The binder covers a patch of loops, strands and short helices on a bacterial 2Fe-2S ferredoxin-type domain-containing protein, where greasy side chains lie among charged ones. All structures and binding effects here are computed predictions, with no experiment behind them.

Target sequence: MNVNTQLSDISIVVNGECKNATISHRDLLIDVLRNEFGLTGTKRSCDAEVCGACTVLVDGKPVSSCSTLAMECEGASVQTIESAKNDEVMSAIQTAFVKHGALQCGFCTPGMIVAIRALLTRHSAPTVEQIKHYLHGNICRCTGYQKIIEAVQDTARTLNENS

Starting binder, the first lead: QPFEIIYLLKGKNFKKIAKFMKELWKKVDNDDYKEDRREVRKFFREIRKNPGDILDELEKLLKKEELDDNEIFQIRVLLVIIIRNLP

Here is the predicted structure of the unmutated complex.
Amino acid sequence: MNVNTQLSDISIVVNGECKNATISHRDLLIDVLRNEFGLTGTKRSCDAEVCGACTVLVDGKPVSSCSTLAMECEGASVQTIESAKNDEVMSAIQTAFVKHGALQCGFCTPGMIVAIRALLTRHSAPTVEQIKHYLHGNICRCTGYQKIIEAVQDTARTLNENS
Amino acid sequence: QPFEIIYLLKGKNFKKIAKFMKELWKKVDNDDYKEDRREVRKFFREIRKNPGDILDELEKLLKKEELDDNEIFQIRVLLVIIIRNLP
């Protein structure tokens, strides 16, 4: 009988760097990112499960890291908010959030910025409806979505002008 | 196959469960990220009120011939809940 302490060595490209971890087959992606790799910008919202605070990109796709097993990510590319130092688009989104006052307590902000990063990959000039649709998975109680929408629009305009 | 997934859970074969979860995620249409998570949130709010129903809800979803993106997300989260709460 297999004991439920089986471990695997996995390799994940995180924010452009290959990282290795020995993980339990039950480990959640969020816990590996935070505890093994020290990437604490991804926020835990353990009671909500679908609030979006834990959003990261796996192969460019927004996922809830608290509902993703780390084993799913073997050989994948993961992007967190910390990638802003190496991702010009992510950095521009952060700058626009500050400029437009689109953050208050900051708890929801990392997940939203990551979701918007994925949006701008797919839609370089997104409509208001596309922005709202992409943010359905991310709850913010402190900031009205209007300032967030304005920050996204400003980011898209800036990026298109800086080609 | 509902019976296959339940068998893997009882045997604690989490490696194969993770493979299944990854295959489900590949079926999600993410070109436009269209899922409305409000229905998913309502679903899990009801699960929290009645946690004894988790396996029944998983079985119902696994028996469906076609799954939309929200149902794929529901299956994935239910599996995580079960896996994290097994002894």

## Positions 21, 48 and 76

Binder Met21 rests on target Leu69 and Glu72, Arg48 grazes target Ala48, and Arg76 pairs with Glu72. Any predicted binding penalty from M21A, R48K and R76L? Yes, a large one. Ala21 loses Leu69, Lys48 makes no lasting contact, and Leu76 cannot form the salt bridge. Lost packing and charge pairing probably both matter.

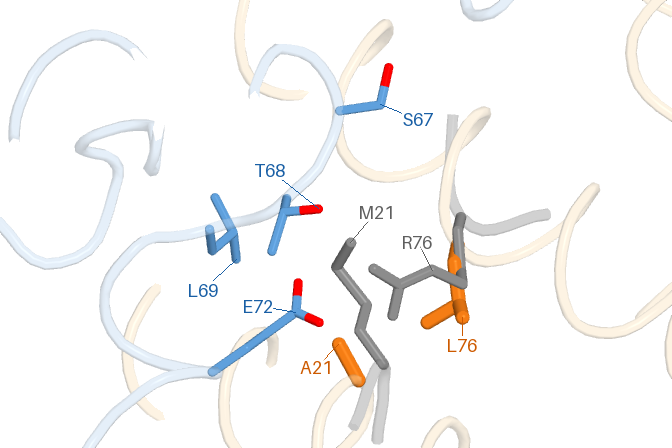
M21A and R76L near target Ser67, Leu69 and Glu72, with old side chains gray, new ones orange and target residues blue. Throughout, dashed lines are the polar contacts of just the one model drawn; the description keeps to bonds found in a majority of the models.

## Positions 22 and 84

Binder Lys22 brushes target Glu72 and Glu74, while Arg84 lies against Leu28. Is predicted binding better after K22E and R84F, or not? It's far worse. The mutant finds no reliable placement, so any reason is tentative, but Glu22 may repel the target's glutamates.

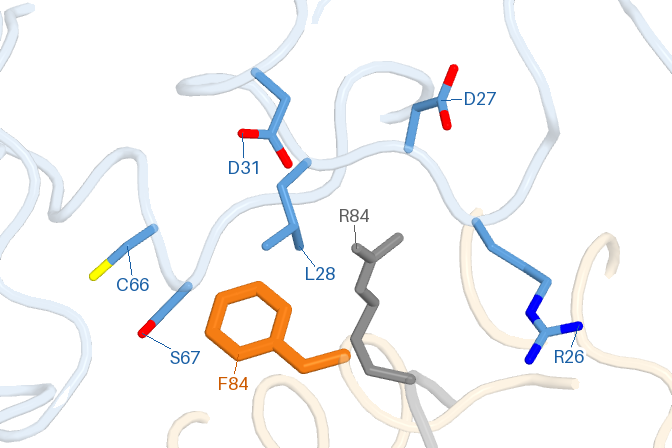
R84F near target Arg26, Leu28 and Asp31, with the mutant laid onto the earlier pose.

## Positions 14 and 76

Binder Phe14 covers target His25 and Arg26, and Arg76 pairs with Glu72. Suppose F14T and R76K were present: would predicted binding be poorer? Yes, poorer. Lys76 keeps the salt bridge. Thr14 hydrogen-bonds to target Gln6 and His25 but leaves Arg26, suggesting that polar bonds cannot replace the ring.

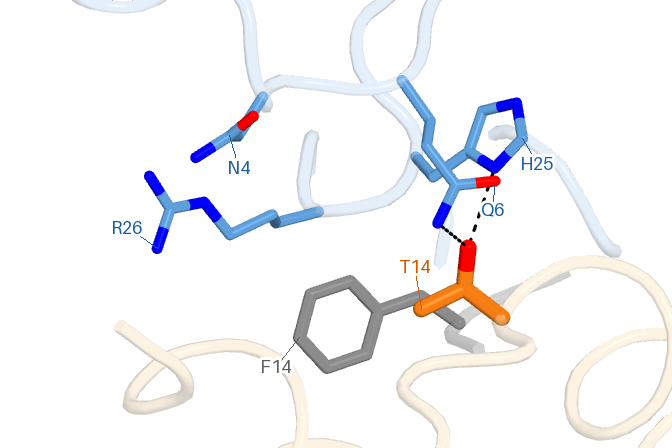
F14T beside target Gln6, His25 and Arg26.

## Positions 15, 18 and 26

Binder Lys15 touches target His25 and Met71, Ala18 touches Met71, and Lys26 skims Lys61. Would K15G, A18W and K26F hurt the modelled grip? Yes, they would weaken it. Trp18 spreads over target His25, Leu69 and Met71, but Gly15 and Phe26 hold nothing steadily. Glycine may also loosen the helix.

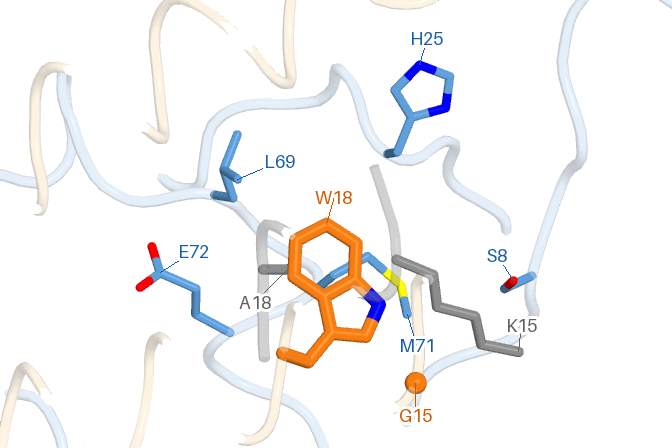
A18W and K15G near target His25, Leu69 and Met71.

## Positions 14, 25 and 44

Binder Phe14 meets target His25 and Arg26, Trp25 meets Lys61 and Val63, and Phe44 has no regular partner. Any predicted penalty from F14Y, W25R and F44I? None; it's a bonus, and this mutant becomes the current lead. Tyr14 keeps both neighbours, and Ile44 stays clear. Arg25 retains target Val63 and adds a salt bridge to Glu72, a plausible but unisolated source of the gain.

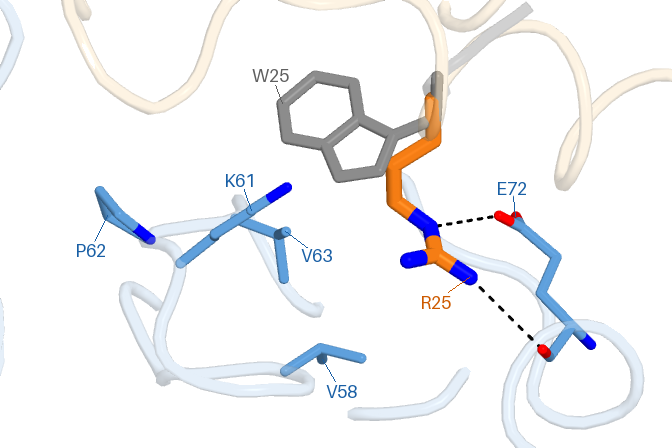
W25R among target Lys61, Val63 and Glu72.

## Positions 34 and 86

Binder Lys34 leans on target His133, and Leu86 makes a backbone hydrogen bond with Arg26. Is predicted binding better after K34I and L86E? Not better; about unchanged. Ile34 adds target Pro62 and Tyr134 without evident benefit. Glu86 keeps the bond, which presumably needs no particular side chain.

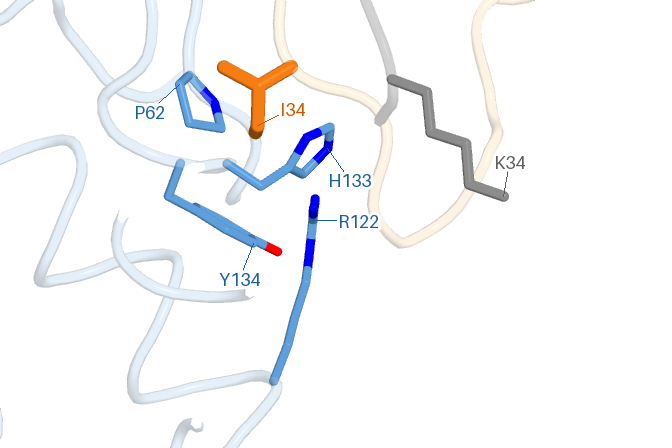
K34I near target Pro62, His133 and Tyr134, with the old binder laid onto the new pose.

## Positions 14 and 41

Binder Tyr14 sits on target His25 and Arg26, and Arg41 on Val50 and Ile139. Suppose Y14F and R41L were present: would the mutant be a poorer binder? No, it is predicted to be about as good. Phe14 keeps both contacts, so the hydroxyl looks dispensable. Leu41 holds target Val50 and trades Ile139 for Ala48.

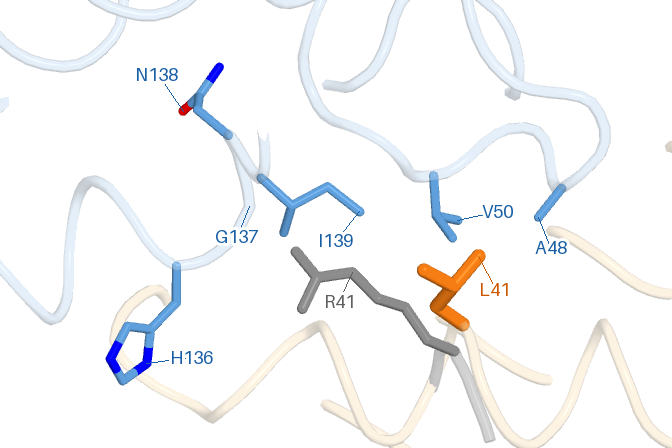
R41L near target Ala48, Val50 and Ile139.

## Positions 34, 41 and 73

Binder Lys34 touches target His133, Arg41 touches Val50 and Ile139, and Phe73 lacks a steady partner. Would K34F, R41V and F73M hurt the grip? No, predicted binding holds steady. Phe34 reaches target Thr55, Pro62, Val63 and Tyr134, Val41 keeps Val50, and Met73 grazes Glu49. Why the wider packing earns nothing is unclear.

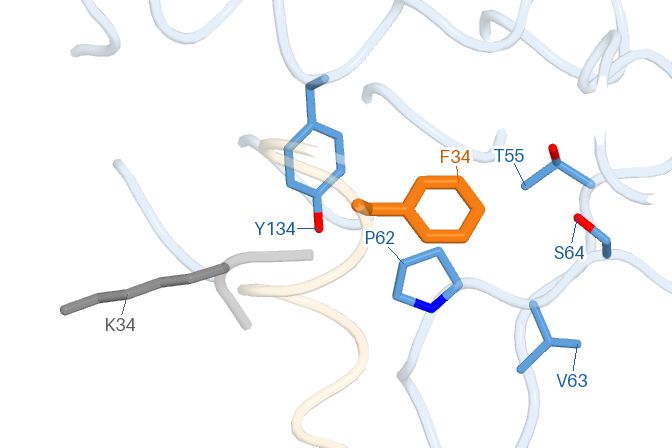
K34F near target Thr55, Pro62, Val63 and Tyr134, with the old binder laid onto the new pose.

## Positions 15 and 37

Binder Lys15 lies along target His25 and Met71, while Arg37 hydrogen-bonds to Ser64 and touches Gly137. Any predicted penalty from K15R and R37K? None, and no bonus either. Arg15 keeps its neighbours and bonds to target Ser8, while Lys37 shifts to Val50 and a salt bridge with Glu49. These conservative edits seem to make an even trade.

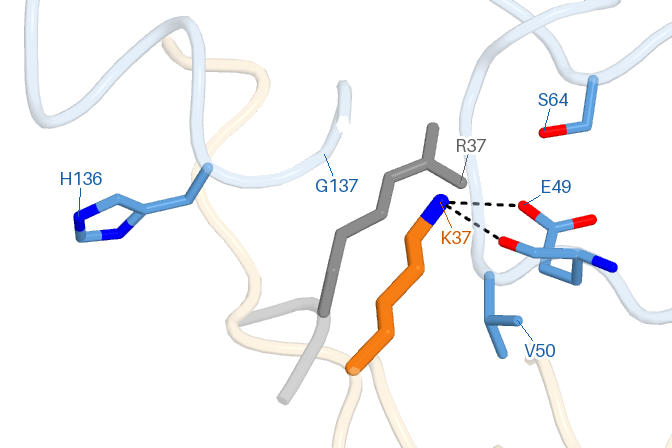
R37K near target Glu49, Val50, Ser64 and Gly137.

## Positions 14, 32 and 76

Binder Tyr14 covers target His25 and Arg26, Asp32 brushes Arg122, and Arg76 bonds to Ser67, Thr68 and Glu72. Is predicted binding better after Y14R, D32N and R76P? No, far worse. Arg14 loses target Arg26, Asn32 only skims His133, and Pro76 loses all three bonds. Proline probably strains its helix too.

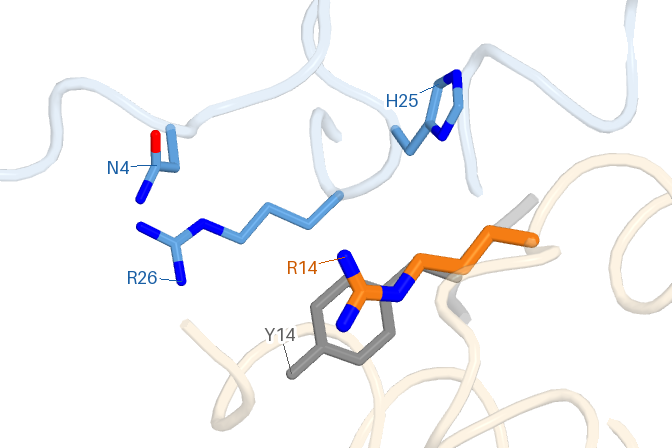
Y14R beside target His25 and Arg26.

## Positions 34, 37 and 41

Binder Lys34 meets target His133, Arg37 meets Ser64 and Gly137, and Arg41 meets Val50 and Ile139. Suppose K34M, R37H and R41A were present: would predicted binding be poorer? No, about as good as before. His37 moves to target Val50, Cys51 and Gly52, while Met34 and Ala41 make only glancing contact. None of the three original charges seems essential.

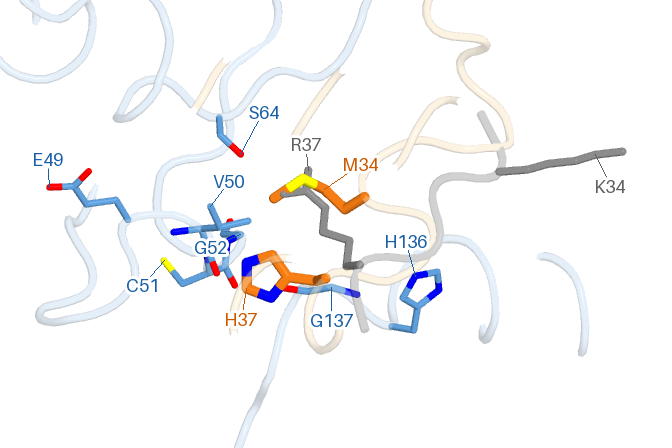
R37H and K34M near target Val50, Cys51, Gly52 and Gly137.

## Positions 34, 37 and 53

Binder Lys34 rests on target His133, Arg37 reaches Ser64 and Gly137, and Asp53 has no lasting contact. Would K34L, R37H and D53E hurt the grip? No, binding is expected to hold steady. Leu34 settles on target Pro62 and Tyr134, His37 hardly engages, and Glu53 stays away. This region again looks tolerant.

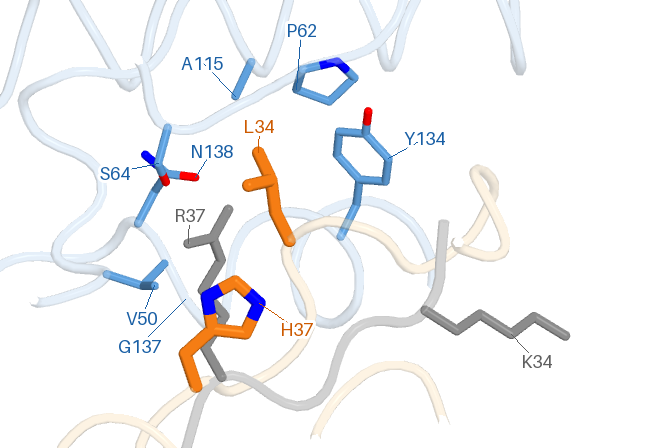
R37H and K34L near target Val50, Pro62, Tyr134 and Gly137.

## Positions 21, 22 and 25

Binder Met21, Lys22 and Arg25 all touch target Glu72, with Met21 also on Leu69 and Arg25 on Val63. Any predicted penalty from M21Q, K22E and R25D? Yes, a severe one. No trustworthy pose emerges, but putting two acids beside target Glu72 probably turns attraction into repulsion.

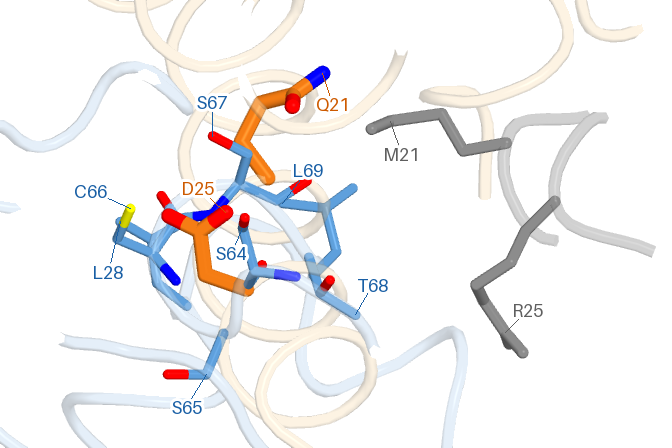
M21Q and R25D near target Ser67, Thr68 and Leu69, with the mutant laid onto the earlier pose.

## Positions 15, 35 and 84

Binder Lys15 contacts target His25 and Met71, Glu35 grazes His136, and Arg84 lies on Leu28. Is predicted binding better after K15F, E35H and R84A? No, it's worse. Phe15 keeps its neighbours and His35 stays marginal, but Ala84 loses target Leu28. That lost packing, or the charge lost at 15, may be responsible.

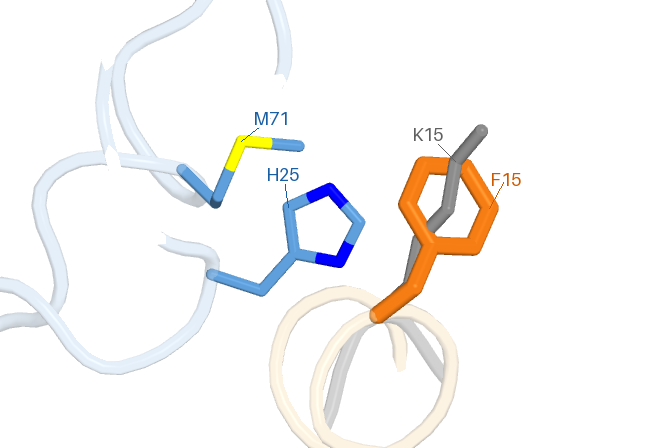
K15F against target His25 and Met71.

## Positions 30, 41 and 84

Binder Asn30 touches target Lys61, Arg41 touches Val50 and Ile139, and Arg84 touches Leu28. Suppose N30P, R41V and R84Q were present: would predicted binding be poorer? No, about the same. Pro30 adds target Pro62 and Tyr134, and Val41 holds Val50. Gln84 keeps Leu28 and bonds to the Arg26 backbone, suggesting that a long polar side chain suffices.

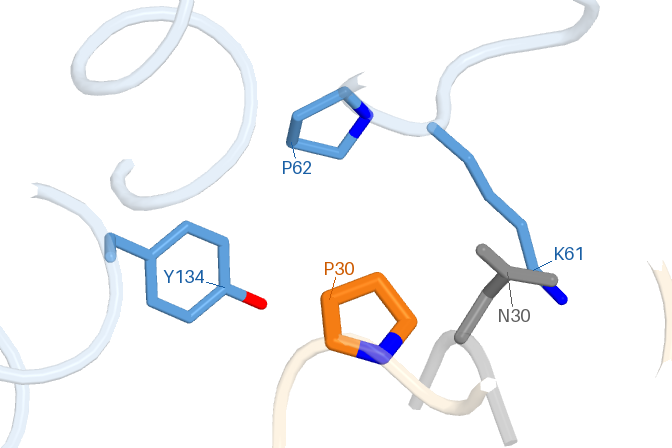
N30P near target Lys61, Pro62 and Tyr134.

## Positions 30 and 35

Binder Asn30 sits against target Lys61, and Glu35 skims His136. Would N30P and E35K hurt the modelled grip? No, they would improve it, and this mutant becomes the current lead. Pro30 nestles on target Pro62 and Tyr134, while Lys35 still only skims His136. Binder Asp29 and Asp31 gain bonds to target Arg122 and His123, respectively. Proline may steady this loop, but the previous N30P mutant shows no gain, so the credit stays with the pair.

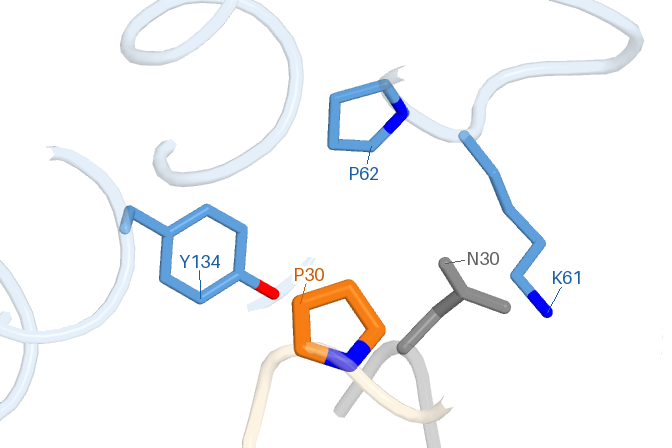
N30P near target Lys61, Pro62 and Tyr134, with the old binder laid onto the new pose.

## What this target wants

The best design carries F14Y, W25R, N30P, E35K and F44I. Its interface is confidently modelled, and it is predicted to bind better than the start.

Final binder: QPFEIIYLLKGKNYKKIAKFMKELRKKVDPDDYKKDRREVRKFIREIRKNPGDILDELEKLLKKEELDDNEIFQIRVLLVIIIRNLP

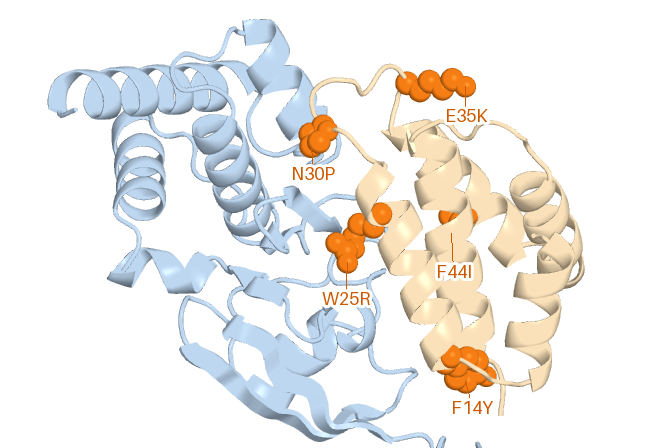
The final complex, with the target pale blue, the binder pale orange and changed side chains as orange spheres.

The predictions favor positive charge around target Glu72, from binder Lys22, Arg25 and Arg76, with Met21 covering Leu69. They favor an aromatic ring at binder position 14 over target His25 and Arg26, lysine or arginine at 15, and a long polar side chain at 84 against Leu28. Binder Pro30, together with Lys35, suits the loop facing target Pro62 and Tyr134. Binder positions 34, 37 and 41 accept varied side chains without gain.

Although the evidence comes from combined edits, the predictions argue against acids at binder positions 22 and 25, losing the ring at 14, shrinking 21 or 84 to alanine, and replacing Arg76.